Tuning a nanobody against an acylphosphatase

The starting design is a nanobody that lies across a helix and the neighbouring strands of an acylphosphatase from Micrococcales. Every structure and outcome here is computed rather than measured, with effects judged by comparing predicted interfaces.

Target sequence: MTGDGPRDRRDEGALRALVHGHVQGVGFRWATRRRAGALGLECDAQNLPDGTVLVTARGPVDTVAELLAWLRGGSTPGHVTRVDVDEV

Starting nanobody: DVQLVESGGGLVQAGGSLRLSCAASGFTGKVLLTYWGRQAPGKGREWVSGILIRSGRTAYASSVKGRFTISRDNAKNTLYLQMNNLKPEDTALYYCARFVLDNGRVLDYWGQGTQVTVSS

Backbone model:
Amino acid sequence: MTGDGPRDRRDEGALRALVHGHVQGVGFRWATRRRAGALGLECDAQNLPDGTVLVTARGPVDTVAELLAWLRGGSTPGHVTRVDVDEV
Amino acid sequence: DVQLVESGGGLVQAGGSLRLSCAASGFTGKVLLTYWGRQAPGKGREWVSGILIRSGRTAYASSVKGRFTISRDNAKNTLYLQMNNLKPEDTALYYCARFVLDNGRVLDYWGQGTQVTVSS
């Protein structure tokens, strides 16, 4: 992933999170993008064929942690049962 | 080497209480979120509660809100979970974890866990 151009990453981070639960068809992707936008993060959210949602985000590391905490225990649409964080 | 070592689990009657501890050592990266998860036999890992390090804000899974309290002692580098009004459904291996910025990457680290068994 060297094609994105280098940035000083000491205060920046990337999140790749697989969100399990009743999370498709309930407004979850839209709410996730809206929450991430309010936090100032770049974000994408994709439905996967197995019923999960793949969330990717990039930005200040403390706001990345805020998004992860919201995905796990915040007031999301649907019902999140587990969030797995992948290495980025 | 990074380590997360949980303790304080055990067998308790329904309605009882336990206090879990998690001692952390060896972390060189920036800790962003510290949390408890649990895994019941034959099930996936479930998030329980966490603390955002920068803000100090806490969050809880709906299944434990009002019964469990997360806290930390930074001087001892230790995370706690006070569990009250325990139910058989709380039976699980409880592990602590950290979401960390380390060498430009954000990663979860997990401990080995401490068993909590709630009898009816």
């Amino acid at each position: 992933m060297t094609g994105d151009g280098p940035r000083d990453r000491r205060d920046e981070g990337a999140l790749r999170a697989l969100v399990h639960g009743h999370v498709q068809g309930v407004g979850f992707r839209w709410a996730t993008r809206r929450r991430a936008g309010a936090l100032g993060l770049e974000c994408d959210a994709q439905n996967l064929p197995d019923g999960t949602v793949l969330v990717t985000a990039r930005g200040p590391v403390d706001t990345v942690a805020e998004l992860l905490a919201w995905l796990r225990g915040g007031s999301t649409p649907g019902h999140v049962t587990r969030v797995d964080v992948d290495e980025v | 080497d990074v380590q997360l070592v949980e303790s304080g689990g055990g067998l308790v009657q329904a309605g009882g209480s336990l206090r879990l501890s998690c001692a952390a050592s060896g972390f060189t990266g920036k800790v962003l979120l510290t949390y408890w998860g649990r895994q019941a036999p034959g099930k996936g890992r479930e998030w329980v509660s966490g603390i955002l390090i920068r803000s100090g804000r806490t969050a809880y899974a709906s299944s434990v809100k009002g019964r469990f309290t997360i806290s930390r002692d930074n001087a001892k580098n230790t995370l706690y979970l006070q569990m009250n009004n325990l139910k058989p459904e709380d039976t699980a291996l409880y592990y602590c974890a950290r979401f960390v910025l380390d060498n430009g990457r954000v990663l979860d680290y997990w401990g080995q866990g401490t068993q909590v068994t709630v009898s009816s």

Numbering runs sequentially along each chain, not by an antibody scheme. The nanobody's Leu32, Leu33, Leu52 and Phe99 cover a nonpolar stretch of the target helix, from Val61 to Ala69. Salt bridges surround it: nanobody Lys30 and Arg54 pair with target Asp62, Arg57 with target Glu66, Arg105 with target Glu87, and Asp108 with target Arg72. Each design below is made from, and compared with, the best design so far.

1. Leu101, in the nanobody's CDR3 loop, rests on target Val61. Does Leu101Phe send predicted binding up, down, or leave it flat? Up. The phenylalanine keeps Val61 and reaches Asp11 in a target loop, probably because its broad ring covers more surface. This becomes the best design so far.

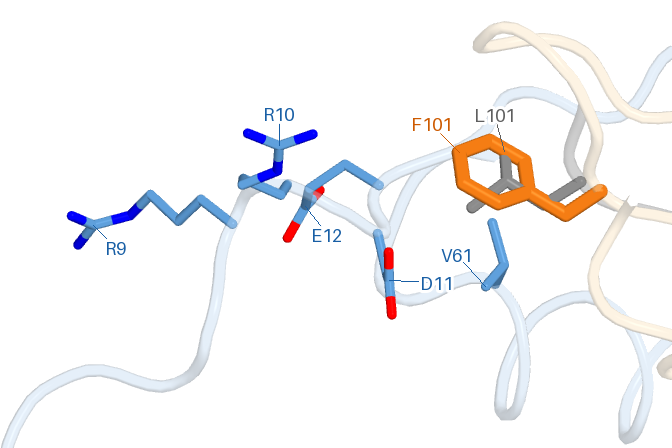
Leu101Phe near target Asp11, Glu12 and Val61, with the old side chain gray, the new one orange and target residues blue. In every panel, a dashed line is a polar contact in that particular model; a bond that most other predictions lack is treated as absent in the text.

2. Leu33 in CDR1 leans on target Leu68. What does Leu33Glu do to predicted affinity? It reduces it. The glutamate forms a salt bridge with target Arg72 but leaves Leu68, and a charge is likely a poor cover for this nonpolar part of the helix. Leucine stays.

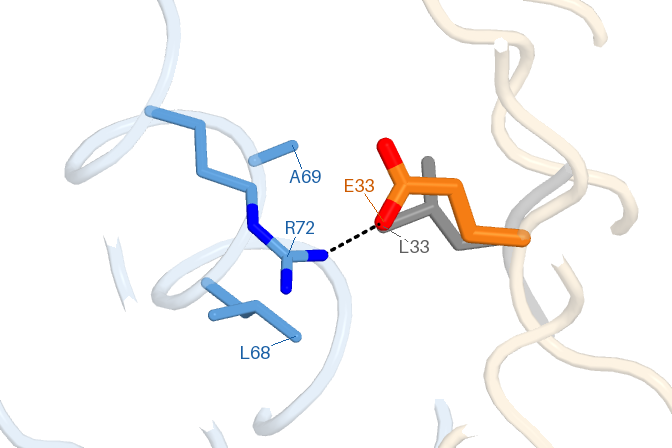
Leu33Glu beside target Leu68, Ala69 and Arg72.

3. Tyr35 in CDR1 lies against target Arg72 and hydrogen-bonds to it. Is modelled binding tighter, looser or the same with Tyr35Trp? Far looser. Tryptophan still touches Arg72 but loses the hydrogen bond. Nanobody Leu33 and Phe101 gain contacts, while Phe99 comes off target Leu15, Val64 and Ala65, suggesting that the bulkier ring disturbs the central packing. Tyrosine stays.

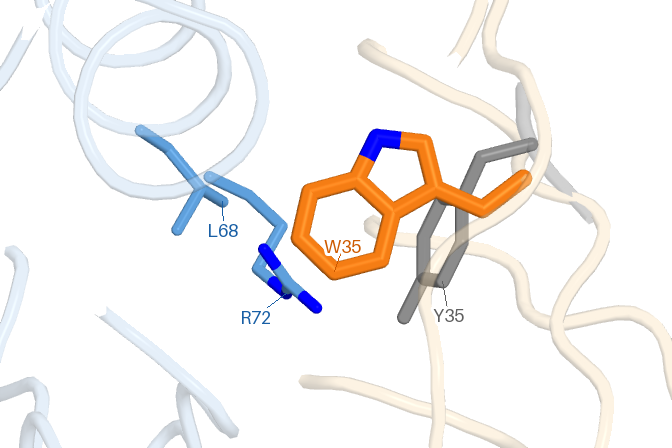
Tyr35Trp beside target Leu68 and Arg72.

4. Asp108 in CDR3 pairs with target Arg72 and touches target Val85. Does Asp108Tyr raise, lower or preserve predicted binding? It lowers it sharply. The variant cannot be placed reliably, so its contacts are unknown, but a large neutral ring could not replace the charge pairing. Aspartate is kept.

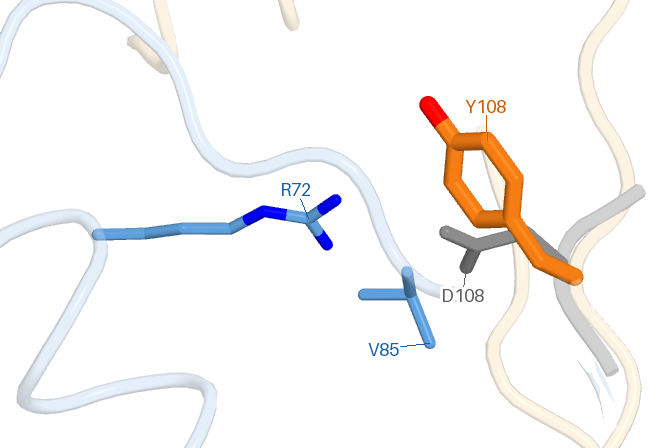
Asp108Tyr with target Arg72 and Val85.

5. Arg54 in CDR2 forms a salt bridge with target Asp62, as nanobody Asp108 does with target Arg72. How do Arg54Glu and Asp108Arg together affect the computed favorability of binding? It goes down steeply, and both are dropped. The pose is uncertain. Each reversal would put like charges face to face, though their effects cannot be separated.

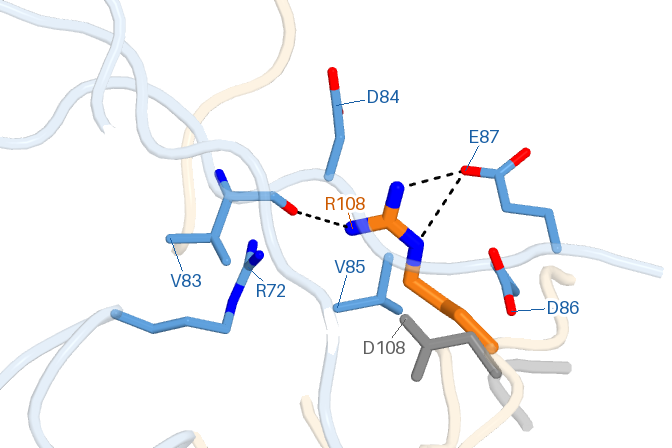
Asp108Arg with target Arg72 and Val83 through Glu87.

6. Nanobody Tyr35 holds target Arg72, while Leu52 in CDR2 covers target Ala65, Glu66 and Ala69. With Tyr35Asn and Leu52Lys, is predicted binding up, down or flat? Far down, with no dependable pose. Asparagine may be too short to do the tyrosine's job, and lysine would bring a charge onto the alanines. Either could be responsible, and neither is kept.

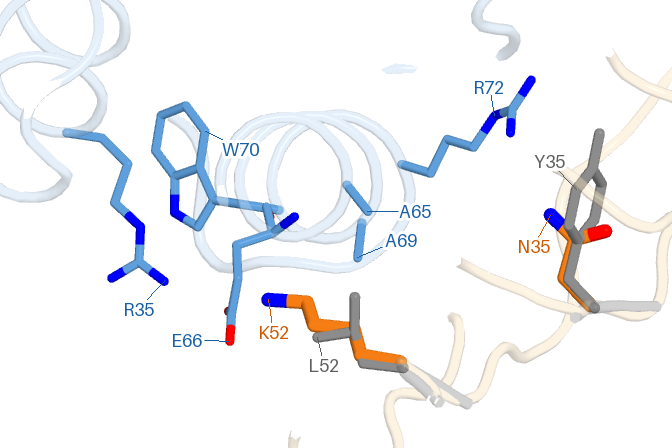
Tyr35Asn and Leu52Lys laid onto the earlier design's pose, near target Ala65, Glu66, Ala69 and Arg72.

7. In CDR3, Phe101 touches target Asp11 and Val61, and Asp108 meets target Arg72 and Val85. What do Phe101Gly and Asp108Thr do to expected affinity? They reduce it greatly. No trustworthy arrangement emerges, but losing both a ring and a charge plausibly loosens the loop at two points. The pair is discarded.

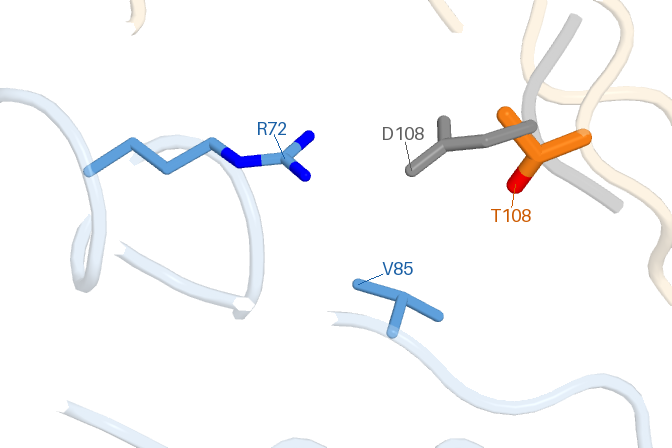
Asp108Thr with target Arg72 and Val85.

8. Arg105 in CDR3 makes a salt bridge with Glu87, near the end of the target chain. Does Arg105Trp give tighter, looser or unchanged binding in the prediction? Much looser. Tryptophan settles against target Glu87 and Val88, and nanobody Phe101 picks up target Glu12, but the added packing apparently cannot pay for the lost charge pair. Arginine stays.

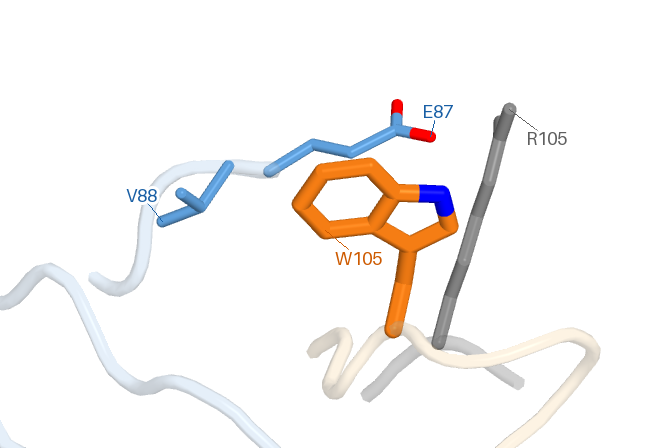
Arg105Trp beside target Glu87 and Val88.

9. Consider Arg54Met with Asp108Gln, which neutralize nanobody partners of target Asp62 and Arg72. Do they raise, lower or preserve modelled binding? They lower it greatly and are set aside. The pose is too doubtful to read, but the result suggests that removing these charges together is costly even without reversing them.

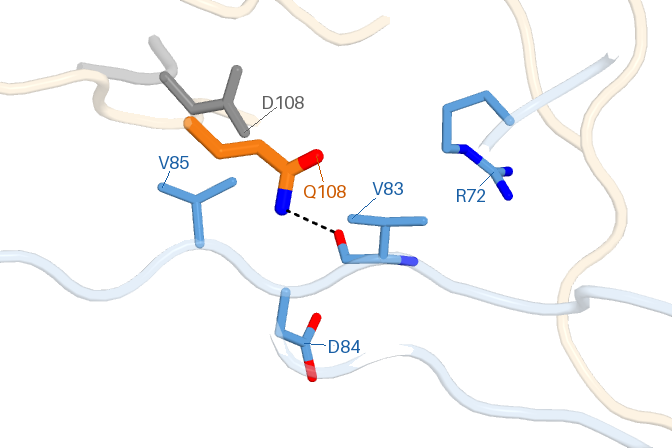
Asp108Gln with target Arg72, Val83, Asp84 and Val85.

10. Arg57 in CDR2 pairs with target Glu66 but sits near the like charge of target Arg35. Nanobody Phe101 covers target Asp11 and Val61. How does the computed favorability of binding respond to Arg57Lys plus Phe101Gly? It goes down. Lysine only grazes Glu66, and glycine makes no lasting contact. The missing ring is a plausible cause, although this design does not isolate it. The pair is dropped.

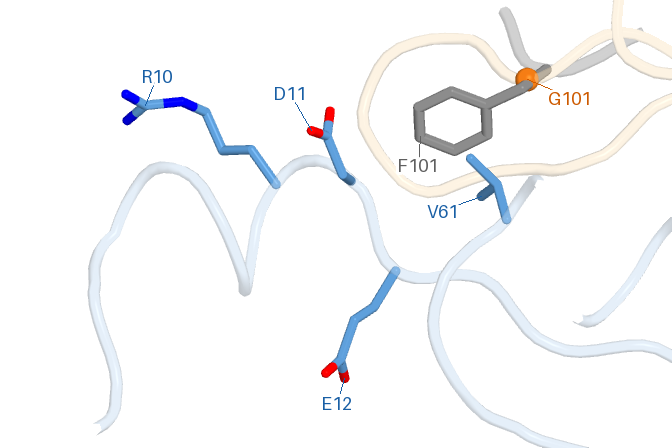
Phe101Gly near target Arg10, Asp11, Glu12 and Val61.

11. Val106 in CDR3 just brushes target Ala14 and Val61. Is predicted binding up, down or flat with Val106Ile? Down. Isoleucine presses on target Gly13 and Val61, but nanobody Phe99 loses target Leu15 and Val64, and nanobody Asp108 loses target Val85. Extra bulk on a side chain that branches next to the backbone may displace its neighbours. Valine stays.

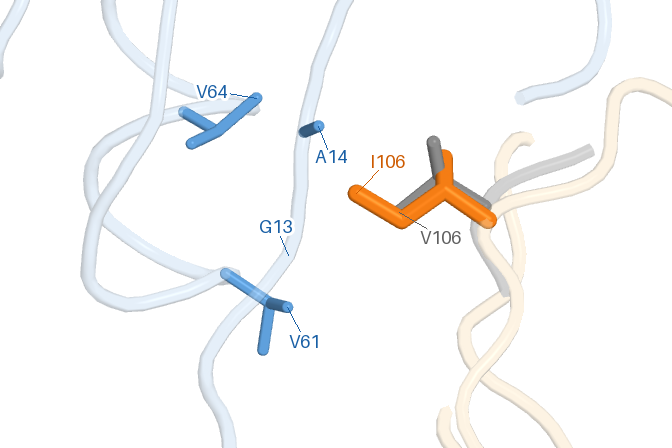
Val106Ile among target Gly13, Ala14, Val61 and Val64.

12. In CDR2, Arg54 pairs with target Asp62, and Ser55 hardly reaches target Glu66. What do Arg54Met and Ser55Lys do to predicted affinity? They leave it about where it is. Methionine touches Asp62 without a salt bridge, lysine forms one with Glu66, and nanobody Leu33 gains target Ala69. One charge pair may offset the other. Neither substitution is carried forward.

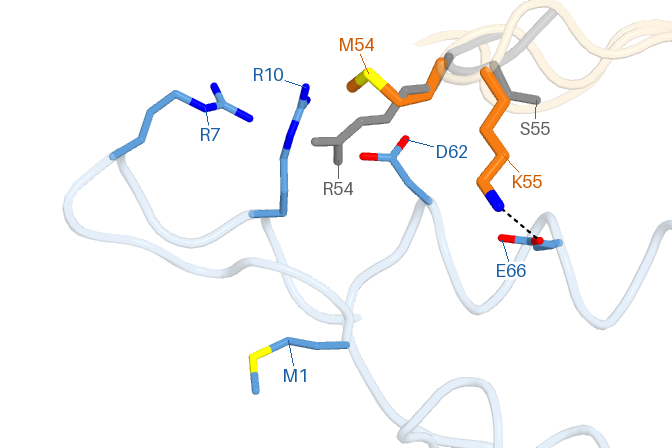
Arg54Met and Ser55Lys near target Arg10, Asp62 and Glu66.

13. Nanobody Arg57 sits by target Glu66 and Arg35, while nanobody Val106 skims target Ala14 and Val61. Is modelled binding tighter, looser or the same with Arg57Lys and Val106Leu? Tighter. Lysine has no stable contact, while leucine nestles between target strand and helix, touching Gly13, Ala14, Leu15, Val61 and Val64. Nanobody Phe101 gains target Glu12, and Phe99 gives up target Val64. Leucine branches farther out than isoleucine and may fit this groove better, though easing repulsion from Arg35 could also help. Both substitutions join the best design so far.

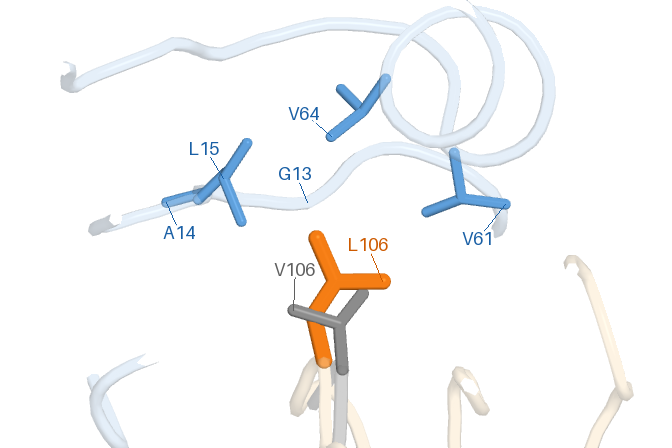
Val106Leu among target Gly13, Ala14, Leu15, Val61 and Val64.

14. Nanobody Phe101 now touches target Asp11, Glu12 and Val61, and nanobody Leu106 occupies the groove. Do Phe101Tyr and Leu106Phe raise, lower or preserve predicted binding? They roughly preserve it. Tyrosine hydrogen-bonds to the backbone of target Glu12 and rests on Gly13 and Val61, while phenylalanine meets the same residues as leucine. Both sites seem to accommodate these rings, but the pair is not adopted.

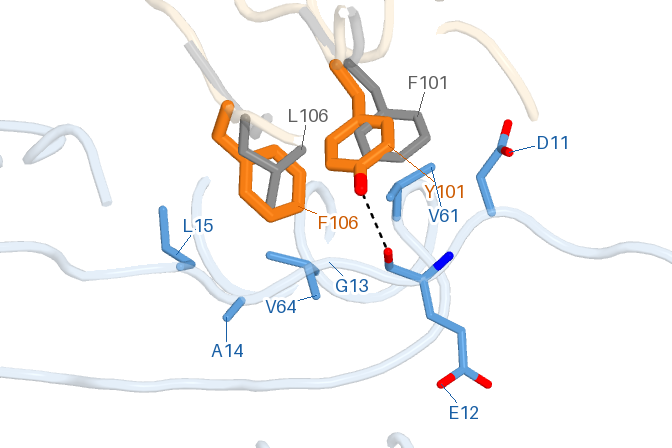
Phe101Tyr and Leu106Phe with target Asp11 through Leu15, Val61 and Val64.

15. Nanobody Arg54 at this stage touches target Asp62 without a salt bridge, and Leu106 still fills the target groove. How do Arg54Ser and Leu106Phe affect the computed favorability of binding? It is essentially unaffected, and neither is kept. Both new residues retain their predecessors' contacts, while nanobody Phe101 gains target Gly13 and Leu52 loses target Ala69. The charge at nanobody position 54 appears dispensable here.

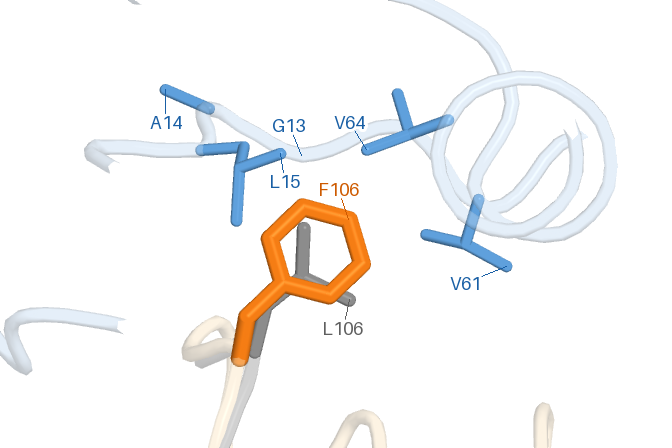
Leu106Phe among target Gly13, Ala14, Leu15, Val61 and Val64.

16. Thr34 in CDR1 has no consistent contact with the target. Does Thr34Glu move predicted binding up, down, or leave it flat? Flat. Glutamate does not engage the target either, which probably explains why the charge matters so little. Threonine stays.

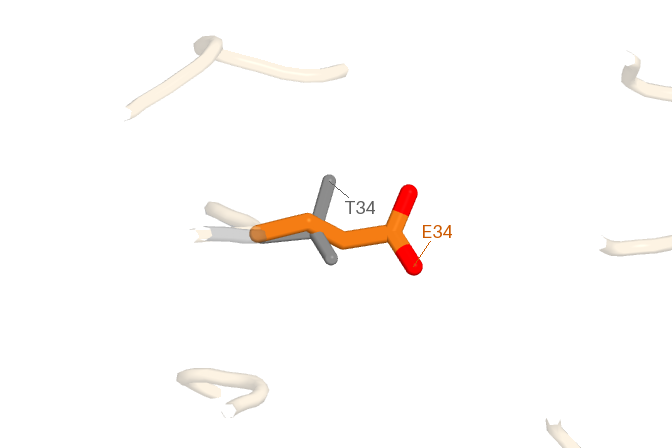
Thr34Glu, with no target residue close enough to draw.

17. Nanobody Leu33 now lies on target Leu68 and Ala69. What does Leu33Tyr do to expected affinity? It raises it. Tyrosine sits against target Ala69 and Arg72, and framework Trp47 gains a backbone-to-backbone hydrogen bond with target Thr81. Unlike the earlier glutamate, the ring can probably engage the arginine while still covering nonpolar surface. This becomes the best design so far.

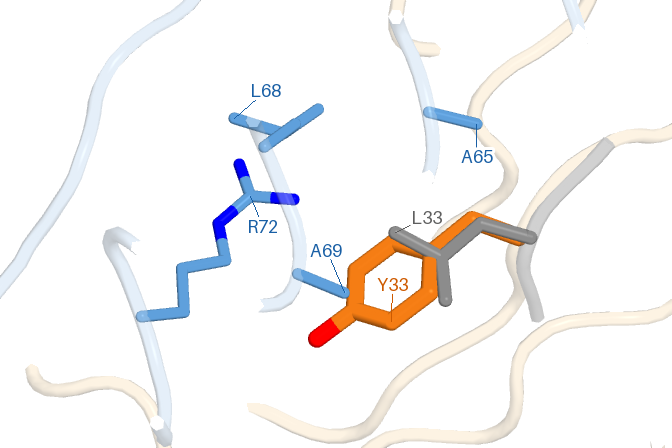
Leu33Tyr beside target Ala65, Leu68, Ala69 and Arg72.

18. Nanobody Asp108 still pairs with target Arg72 and touches target Val85. Is predicted binding tighter, looser or the same with Asp108Gln alone? Looser. Glutamine keeps Val85 and hydrogen-bonds to Arg72, which seems a poor substitute for the salt bridge. Nanobody Tyr33 gains target Leu68, but Trp47 loses its bond to target Thr81, Phe99 leaves target Val85, and Leu106 leaves target Leu15. Aspartate stays.

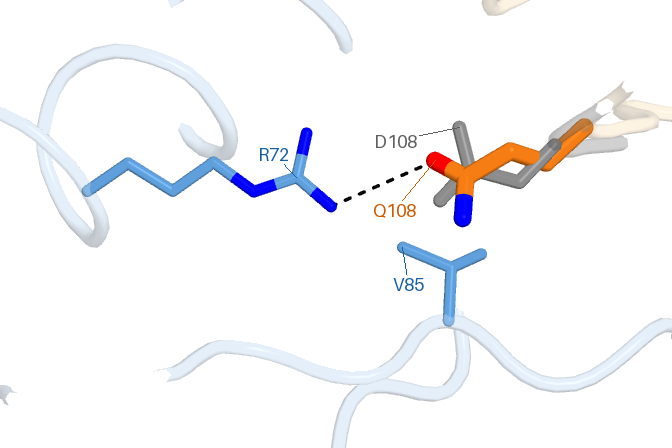
Asp108Gln beside target Arg72 and Val85.

The best design overall is design 17, carrying Leu33Tyr, Arg57Lys, Leu101Phe and Val106Leu. It is predicted to bind far better than the start, and its interface is modelled with confidence.

Final nanobody: DVQLVESGGGLVQAGGSLRLSCAASGFTGKVLYTYWGRQAPGKGREWVSGILIRSGKTAYASSVKGRFTISRDNAKNTLYLQMNNLKPEDTALYYCARFVFDNGRLLDYWGQGTQVTVSS

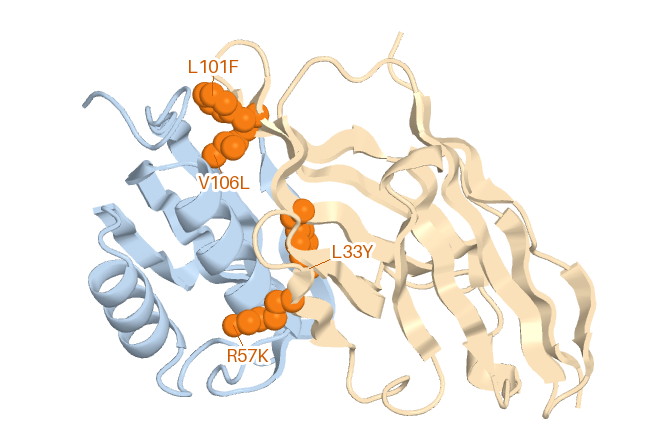
The whole final complex, with the target pale blue, the nanobody pale orange and side chains that differ from the start as orange spheres.

So what does this target want from a binder? The predictions favor surrounding target Arg72 with nanobody tyrosines at 33 and 35, tryptophan at 47 and aspartate at 108. They also favor generous nonpolar cover from CDR3: Phe99 against target Leu15 and the helix, an aromatic ring at 101 over target Val61, and leucine or phenylalanine at 106, though those two appear only alongside other substitutions. At the edge, they favor keeping nanobody Arg105 opposite target Glu87, while nanobody positions 34, 54 and 55 look more forgiving.

The predictions argue against removing the nanobody's charge at 108, placing glutamate at 33, or using tryptophan at 35 or 105 or isoleucine at 106. On this surface, a larger side chain seems to help only when the main salt bridges and the central packing largely survive it.